# Nanobody design against a Chloroflexota SDR oxidoreductase

The target is an SDR family NAD(P)-dependent oxidoreductase from Chloroflexota.

Target sequence: MQPTIIITGASRGLGAATARQLAQLGANLVLNARSERLLTALAHEINEQGGQALAVAGDVSQPAVCDALVAAALETFGGVDTLINNAAVLEPIASIAETDVRAWRRHIDINLIGPYLLTRAALPSLRERHGRVINVSSGAAVSVLAGWSAYCASKAALNQLSASVALEEPDVTSLAVRPGKVDTDMQAVLRQAGATGMASADHRRFVQHFEKGELLPPERPAAALAALALAAPHDWSGQFISWNDPQVQMLVQSRIKD

Starting nanobody (the binder; both chains are numbered sequentially): QVQLVESGGGSVQAGGSLRLSCAASGKGFSIIFPGWFRQAPGKEREGVAALDQLERDTYYADSVKGRFTVSLDNAKNTVYLQMNSLKPEDTALYYCAALVVELGSSGRSKVEEYWGQGTQVTVSA

Co-folded model of the target and the binder:
């Protein structure tokens, strides 16, 4: 039967790319994002193309939204096979001494508390189905950069949450994944900076170099997430794995072969 | 507010090596996406190598893969380009460029693009 997959942060960037690829592979999708308009448009696009997608807008930091996501999967598709925790924010970006405390707290609520709440809500169904939790993490989980304390902290904590789920839930496969360069809030920031740059043509060259075929296409991290969501082996549970790890890439190739 | 200054350019025989340096200076900033660009006479500027500091990935143009290495020393705020096995086709004016977060007061950070003035690399046959 077709797997049922919940994806947060699905309205743009990596989440949207992953949702589209999973729909093409026949998955039933429950899509979440804060922007109802963009999310509904994506669900409509997928359904127009013969897929099965539900849009459930809301803030994953709220327990009621997480309960509604799981309820939608249960009521419409009969259960949850995979949870992809992808919703995230980058802000606040400031030195620790200058951060807005409320913004820093809000960041943790979305990037860490949300995944915790949704995982907790989905675990009964995931257990029954020997399901998967795919936590979209970052290189920031294992490094630091001035001004990025909230993002580094939340992704490090997400890795530990993922490993804790793996330890406590032997019937569930739990992974933290480094997605590489993806269409994210970072890319939106880069595009915005280009519009304000000193030399527009030179600036467009700077950004476009990373989008041309000389660098890896942004949809490759989405293909890795889709393959992991459908087929990650249970013995990988508890790992922090990169999208471009050779074993992940082998998994991607095996799914497009036939 | 942030200034990028390149050094290390010069002339070298084909097969040789050069290391370019780009020192960033200023107050309260974080280099998030440093890179190197080059422009040969009569050609458009092209990207050569870049670092994504947040995701810890490196990117290279196909024409330089395996020969060039980009790196950043965060303590010195200095971006490097190690160029090995140089070819006459690598002759160009090389620019350091970066996307930088200027860390402002009260959470008023913004992303700005900075470019160096360029350093000439000439590779003779």
């Amino acid at each position: 039967m077709q797997p049922t997959i919940i994806i947060t942060g699905a309205s743009r960037g990596l989440g949207a790319a992953t949702a589209r690829q999973l729909a093409q592979l026949g998955a039933n999708l429950v899509l979440n994002a804060r922007s109802e308009r963009l999310l509904t448009a994506l669900a409509h696009e997928i359904n127009e193309q013969g897929g099965q997608a539900l849009a459930v807008a809301g803030d994953v930091s709220q327990p009621a939204v997480c309960d509604a996501l799981v309820a939608a999967a249960l009521e419409t598709f009969g259960g949850v096979d995979t949870l992809i925790n992808n919703a995230a924010v980058l802000e606040p970006i400031a030195s620790i001494a200058e951060t807005d405390v409320r913004a820093w707290r809000r960041h943790i609520d979305i990037n860490l508390i949300g995944p915790y709440l949704l995982t907790r809500a989905a675990l009964p169904s995931l257990r029954e189905r020997h399901g998967r939790v795919i936590n979209v993490s970052s290189g920031a989980a294992v490094s630091v950069l001035a001004g990025w304390s909230a993002y580094c902290a939340s992704k490090a904590a997400l890795n530990q949450l993922s490993a804790s789920v793996a330890l406590e839930e032997p019937d569930v496969t739990s992974l933290a994944v480094r997605p590489g360069k993806v269409d994210t809030d970072m890319q939106a920031v880069l595009r915005q900076a280009g519009a304000t740059g000193m030399a527009s043509a030179d600036h467009r060259r700077f950004v476009q170099h990373f989008e041309k075929g000389e660098l890896l296409p942004p949809e490759r991290p989405a293909a890795a997430l889709a393959a992991l969501a459908l087929a990650a082996p249970h013995d990988w549970s508890g790992q922090f794995i990169s999208w471009n790890d050779p074993q992940v890439q082998m998994l991607v190739q095996s799914r497009i072969k036939d | 507010q942030v200034q990028l200054v390149e050094s290390g350019g010069g002339s070298v025989q084909a097969g040789g090596s050069l290391r370019l340096s780009c020192a960033a200076s200023g107050k309260g900033f974080s280099i998030i996406f440093p890179g190197w660009f080059r422009q040969a006479p009569g050609k458009e500027r092209e990207g050569v190598a870049a670092l994504d500091q947040l995701e810890r990935d490196t990117y290279y143009a196909d024409s330089v893969k395996g020969r060039f290495t980009v790196s950043l020393d965060n303590a010195k705020n200095t971006v490097y380009l190690q160029m090995n096995s140089l070819k006459p086709e690598d002759t160009a004016l090389y620019y350091c460029a970066a996307l930088v977060v200027e860390l402002g007061s009260s959470g008023r950070s913004k992303v700005e693009e900075y470019w160096g003035q360029g350093t000439q690399v000439t590779v003779s046959a």

All structures and binding effects described here are predicted by computation, not measured in the laboratory.

## CDR contacts with the target's helices and loops

The first design combines F33->L, R56->S, Y59->Q and V101->L. Binder F33 rests on target F206 and F210, and Y59 on target K181 and L215. R56 only grazes the target at G139 and S143, as V101 does at I93 and W148. Predicted binding after these swaps is far worse than that of the starting design. No reliable pose emerges. Losing aromatic surface may matter, but no single swap can be blamed.

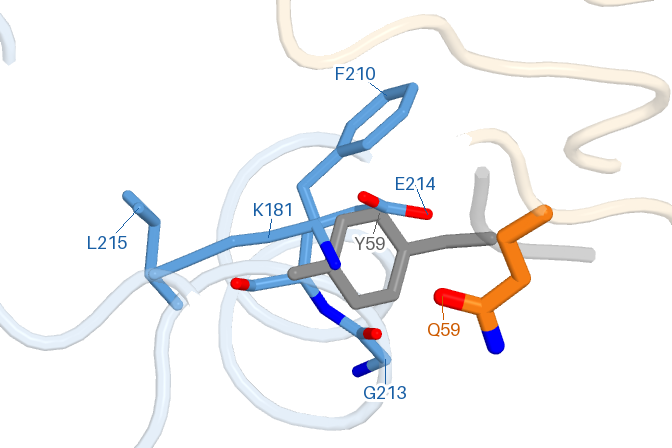
Y59->Q near target K181, F210 and L215, with the old side chain gray, the new one orange and target residues blue. Each close-up shows one of several predicted models, with close polar atoms joined by dashes; the text follows the consensus of the predictions, so the two can differ.

In CDR2, binder D57 forms a salt bridge with target R178. If we introduce D57->H, the prediction is looser binding. Histidine still lies against R178, but it is mostly uncharged, so the lost charge pairing is the likely cost.

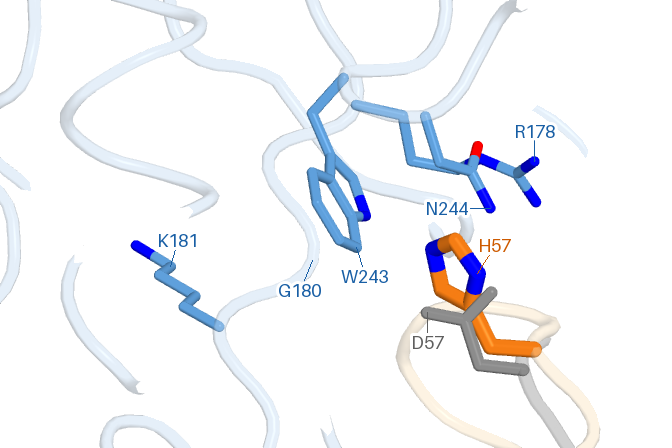
D57->H beside target R178, K181 and W243.

In CDR3, binder L99 sits against target L190 and F206. With L99->R in place, predicted binding falls. Arginine keeps F206 and hydrogen-bonds to target H203, but leaves L190. The new bond probably cannot repay putting a charge on a greasy patch.

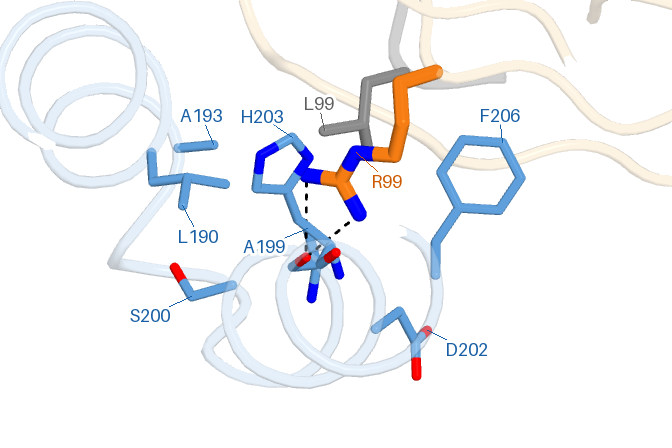
L99->R among target L190, H203 and F206.

The next design joins L99->R to S30->G, A98->P and E113->I. Binder S30 hydrogen-bonds to the backbone of target A146, A98 brushes target F206, and E113 hydrogen-bonds to target H203. This variant is predicted to bind much less strongly than the starting design, still the best so far. It has no dependable pose. The drop exceeds that of L99->R alone, perhaps because hydrogen-bonding side chains disappear or proline distorts the base of CDR3.

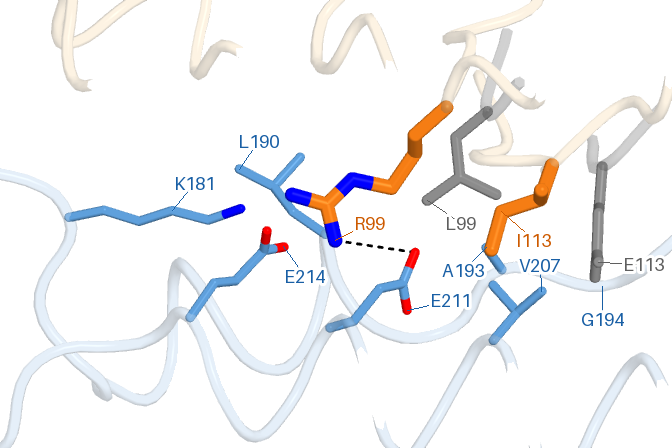
L99->R and E113->I, with target L190, A193 and V207.

The swap I31->A trims a CDR1 residue that only skims target L145. Here is the takeaway: predicted binding holds steady. Alanine skims L145 too, suggesting that the larger side chain adds little. We keep I31.

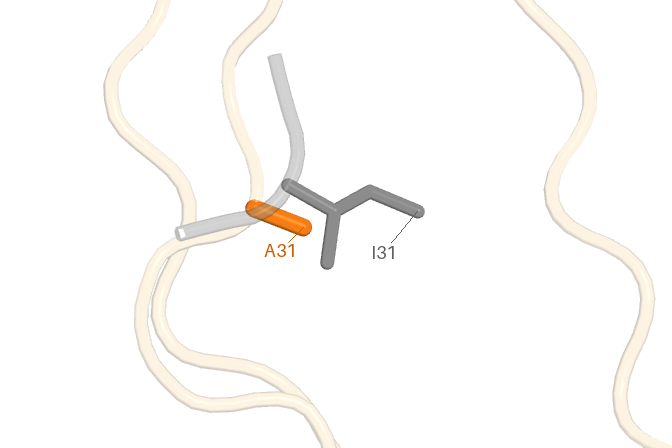
I31->A, with no target residue close enough to be drawn.

## The loop edges near target S143 and E98

R56->K changes a CDR2 residue in light contact with target G139 and S143. Predicted binding after the swap is better than that of the starting design. Lysine itself only grazes target S143 and R178, but binder D57 gains a hydrogen bond to target W243, and binder L54 and E55 reach target D185 and K181, respectively. The slimmer side chain may let its neighbours settle. K56 is carried forward.

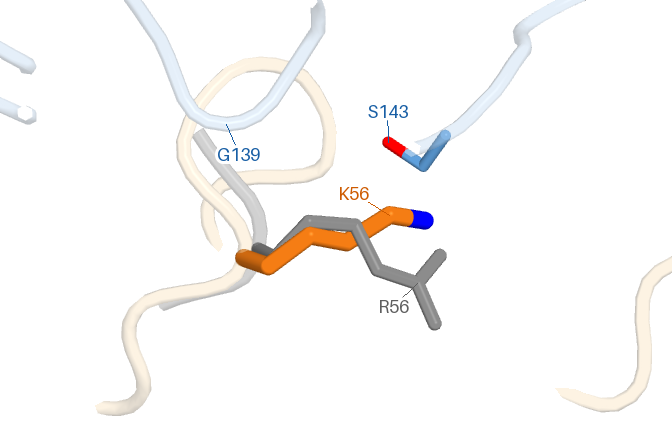
R56->K beside target G139 and S143.

In CDR3, binder S105 makes glancing contact with target E98. If we introduce S105->P, we expect tighter binding. Proline touches E98 just as lightly, but the backbones of binder S106 and G107 now hydrogen-bond to it. Proline restricts backbone rotation and plausibly holds the loop in a suitable shape. P105 joins the best design so far.

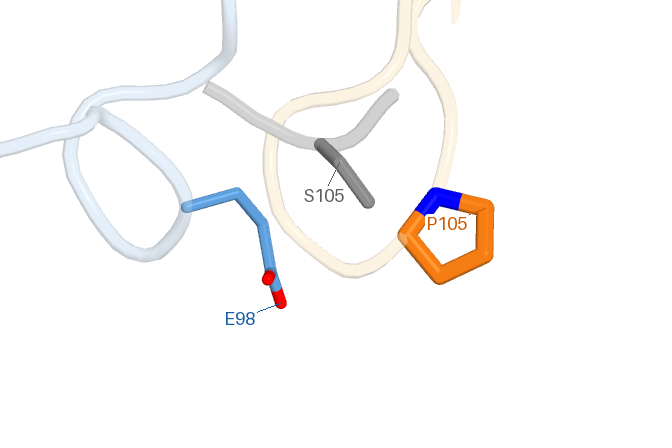
S105->P near target E98, with the old binder laid onto the new pose.

## The surface from target W148 to F206

Now consider S30->V, L54->F, D57->I and P105->K together. Binder S30 hydrogen-bonds to target A146 and W148. L54 bonds through its backbone to target S138 and A140 and leans on target W148 and D185. D57 holds target R178 and W243, while P105 skims target E98. With these swaps in place, predicted binding falls sharply. The complex cannot be placed with confidence. Removing the D57 charge fits the earlier histidine result, though any of the swaps could contribute.

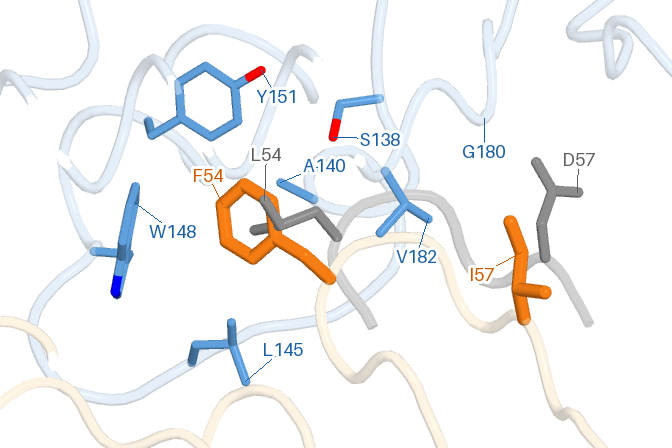
L54->F and D57->I, with target S138, A140, W148 and Y151.

Another design combines D52->N, V101->I, L103->Q and E113->N. Binder D52 touches target V182, close to the like charge of target D185. V101 grazes target I93 and W148, L103 covers target I93, A94, A146 and G147, and E113 lies on target F206, bonding to its backbone. The variant is predicted to bind far less strongly than the best design so far, and no trustworthy pose results. Polar glutamine may suit the nonpolar site of L103 poorly, but its effect is not isolated.

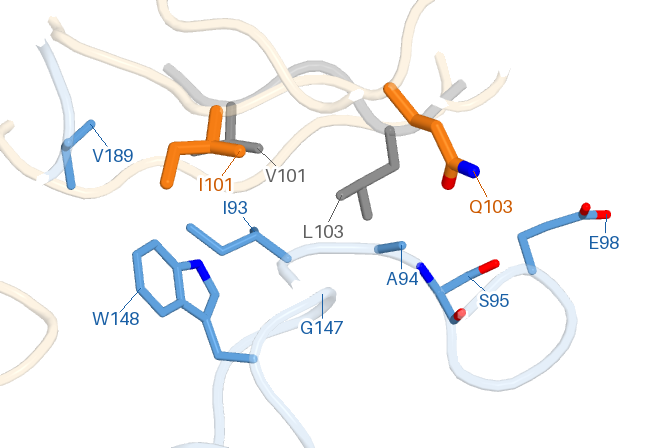
L103->Q and V101->I near target I93, A94 and W148, with the variant laid onto the earlier design's pose.

A98->I enlarges a binder residue that only brushes target F206. The takeaway is that predicted binding deteriorates greatly. Isoleucine makes no lasting target contact, and CDR1 loses contacts with target L145, D185 and V189. The branched side chain probably disturbs the nanobody's own loop arrangement.

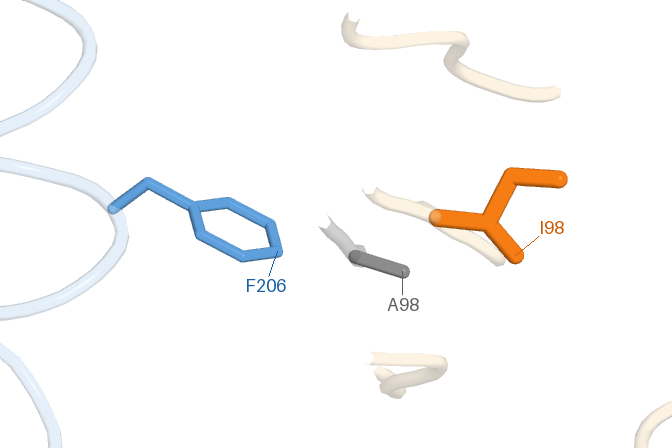
A98->I near target F206.

Binder F33 now nestles among target V182, D185, M186 and F206. Predicted binding after F33->V is far worse than that of the best design so far. Valine reaches only target F210, and binder D52 leaves target V182. Valine is hydrophobic too, so the site appears to need the ring's size and shape.

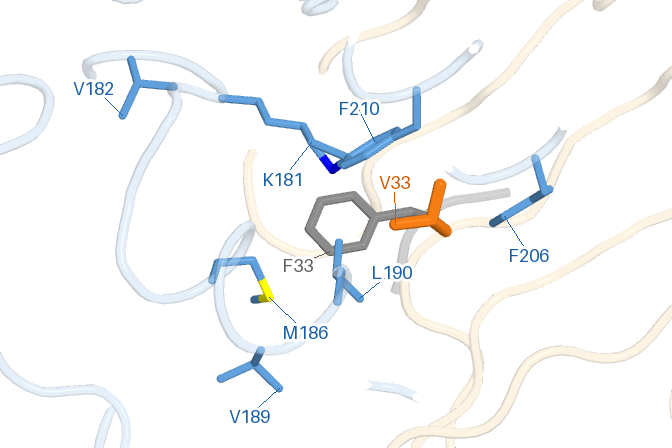
F33->V among target V182, M186, F206 and F210.

## Around the target helix carrying D185 and V189

The next swaps are I32->V, S106->K, V111->A and E112->S. Binder I32 contacts target W148 and V189, and the S106 backbone bonds to target E98. V111 rests on target V189 and A193, while E112 has no stable target partner. If we introduce them together, the prediction is tighter binding. V32 lies on target L145 and W148, K106 keeps the backbone bond, A111 only skims the helix, and S112 stays free. Binder L99 regains target L190. Smaller side chains may allow closer seating, though this design cannot divide the credit. All four swaps are carried forward.

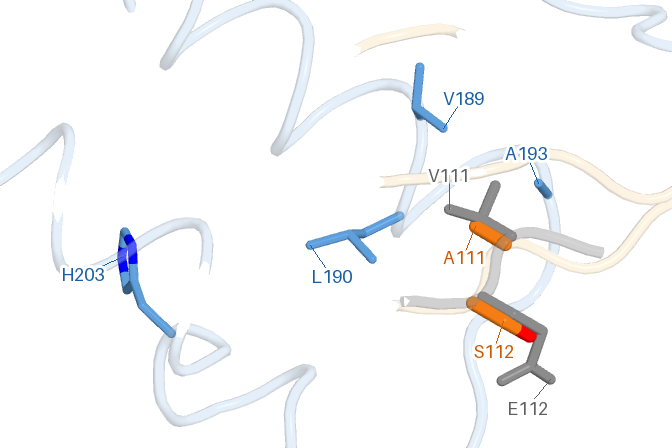
V111->A and E112->S near target V189, L190 and A193.

We then combine D52->Y, L54->V, P105->G and S109->A. Binder D52 remains by target V182 and D185, L54 spans target L145, W148 and D185, P105 skims target E98, and S109 hydrogen-bonds to the backbone of target I93. With these swaps in place, predicted binding falls. Y52 gains a hydrogen bond to D185, but V54 loses L145, D185 and the bond to target S138, and A109 touches I93 without bonding. G105 still skims E98. These losses, or a more flexible loop, may outweigh what tyrosine adds.

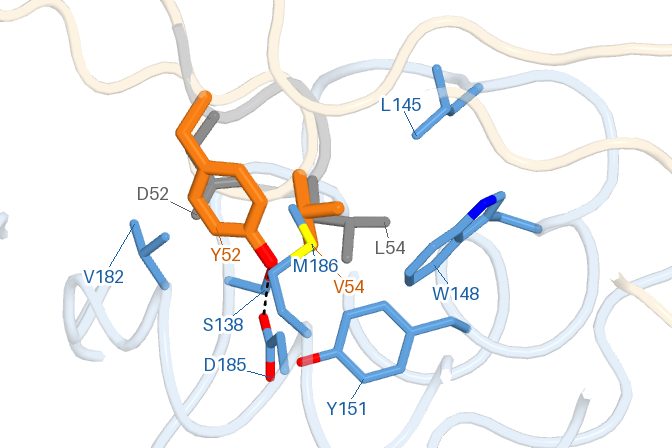
L54->V and D52->Y, with target L145, W148, V182 and D185.

A111->V restores the original residue where alanine lightly touches target V189, L190 and A193. This variant is predicted to bind less strongly than the best design so far. Valine makes fuller contact with V189 and A193, and binder D62 comes near the like charge of target E214. The local contacts do not explain the loss, but this isolated swap supports alanine.

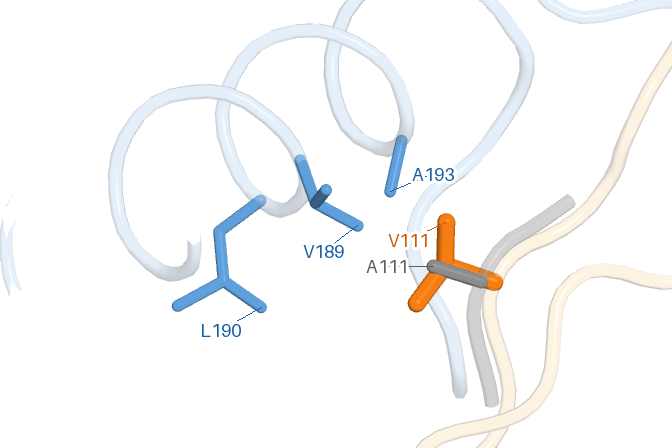
A111->V beside target V189, L190 and A193.

## The whole interface

The best design overall carries I32->V, R56->K, S105->P, S106->K, V111->A and E112->S. It has a confident modelled interface and is predicted to bind far better than the start.

Final sequence: QVQLVESGGGSVQAGGSLRLSCAASGKGFSIVFPGWFRQAPGKEREGVAALDQLEKDTYYADSVKGRFTVSLDNAKNTVYLQMNSLKPEDTALYYCAALVVELGPKGRSKASEYWGQGTQVTVSA

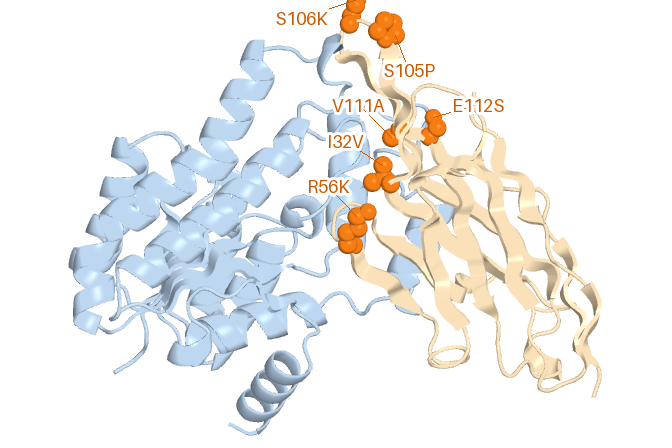
The final complex, with the target pale blue, the binder pale orange and changed side chains as orange spheres.

The predictions favor a large aromatic at binder position 33 against target V182, M186 and F206, a nonpolar leucine at 99 against target L190, and an acid at 57 facing target R178. They also favor lysine over arginine at 56, proline at 105 near target E98, and small alanines at 98 and 111. Binder position 31 tolerates trimming.

The modelled interface also uses binder L54 and L103 for packing, and S30, E55, S109 and E113 for hydrogen bonds, although none is tested alone. The predictions argue against shrinking F33, removing the charge at 57, placing arginine at 99, or adding bulk at 98 or 111 simply because the side chain there makes little contact.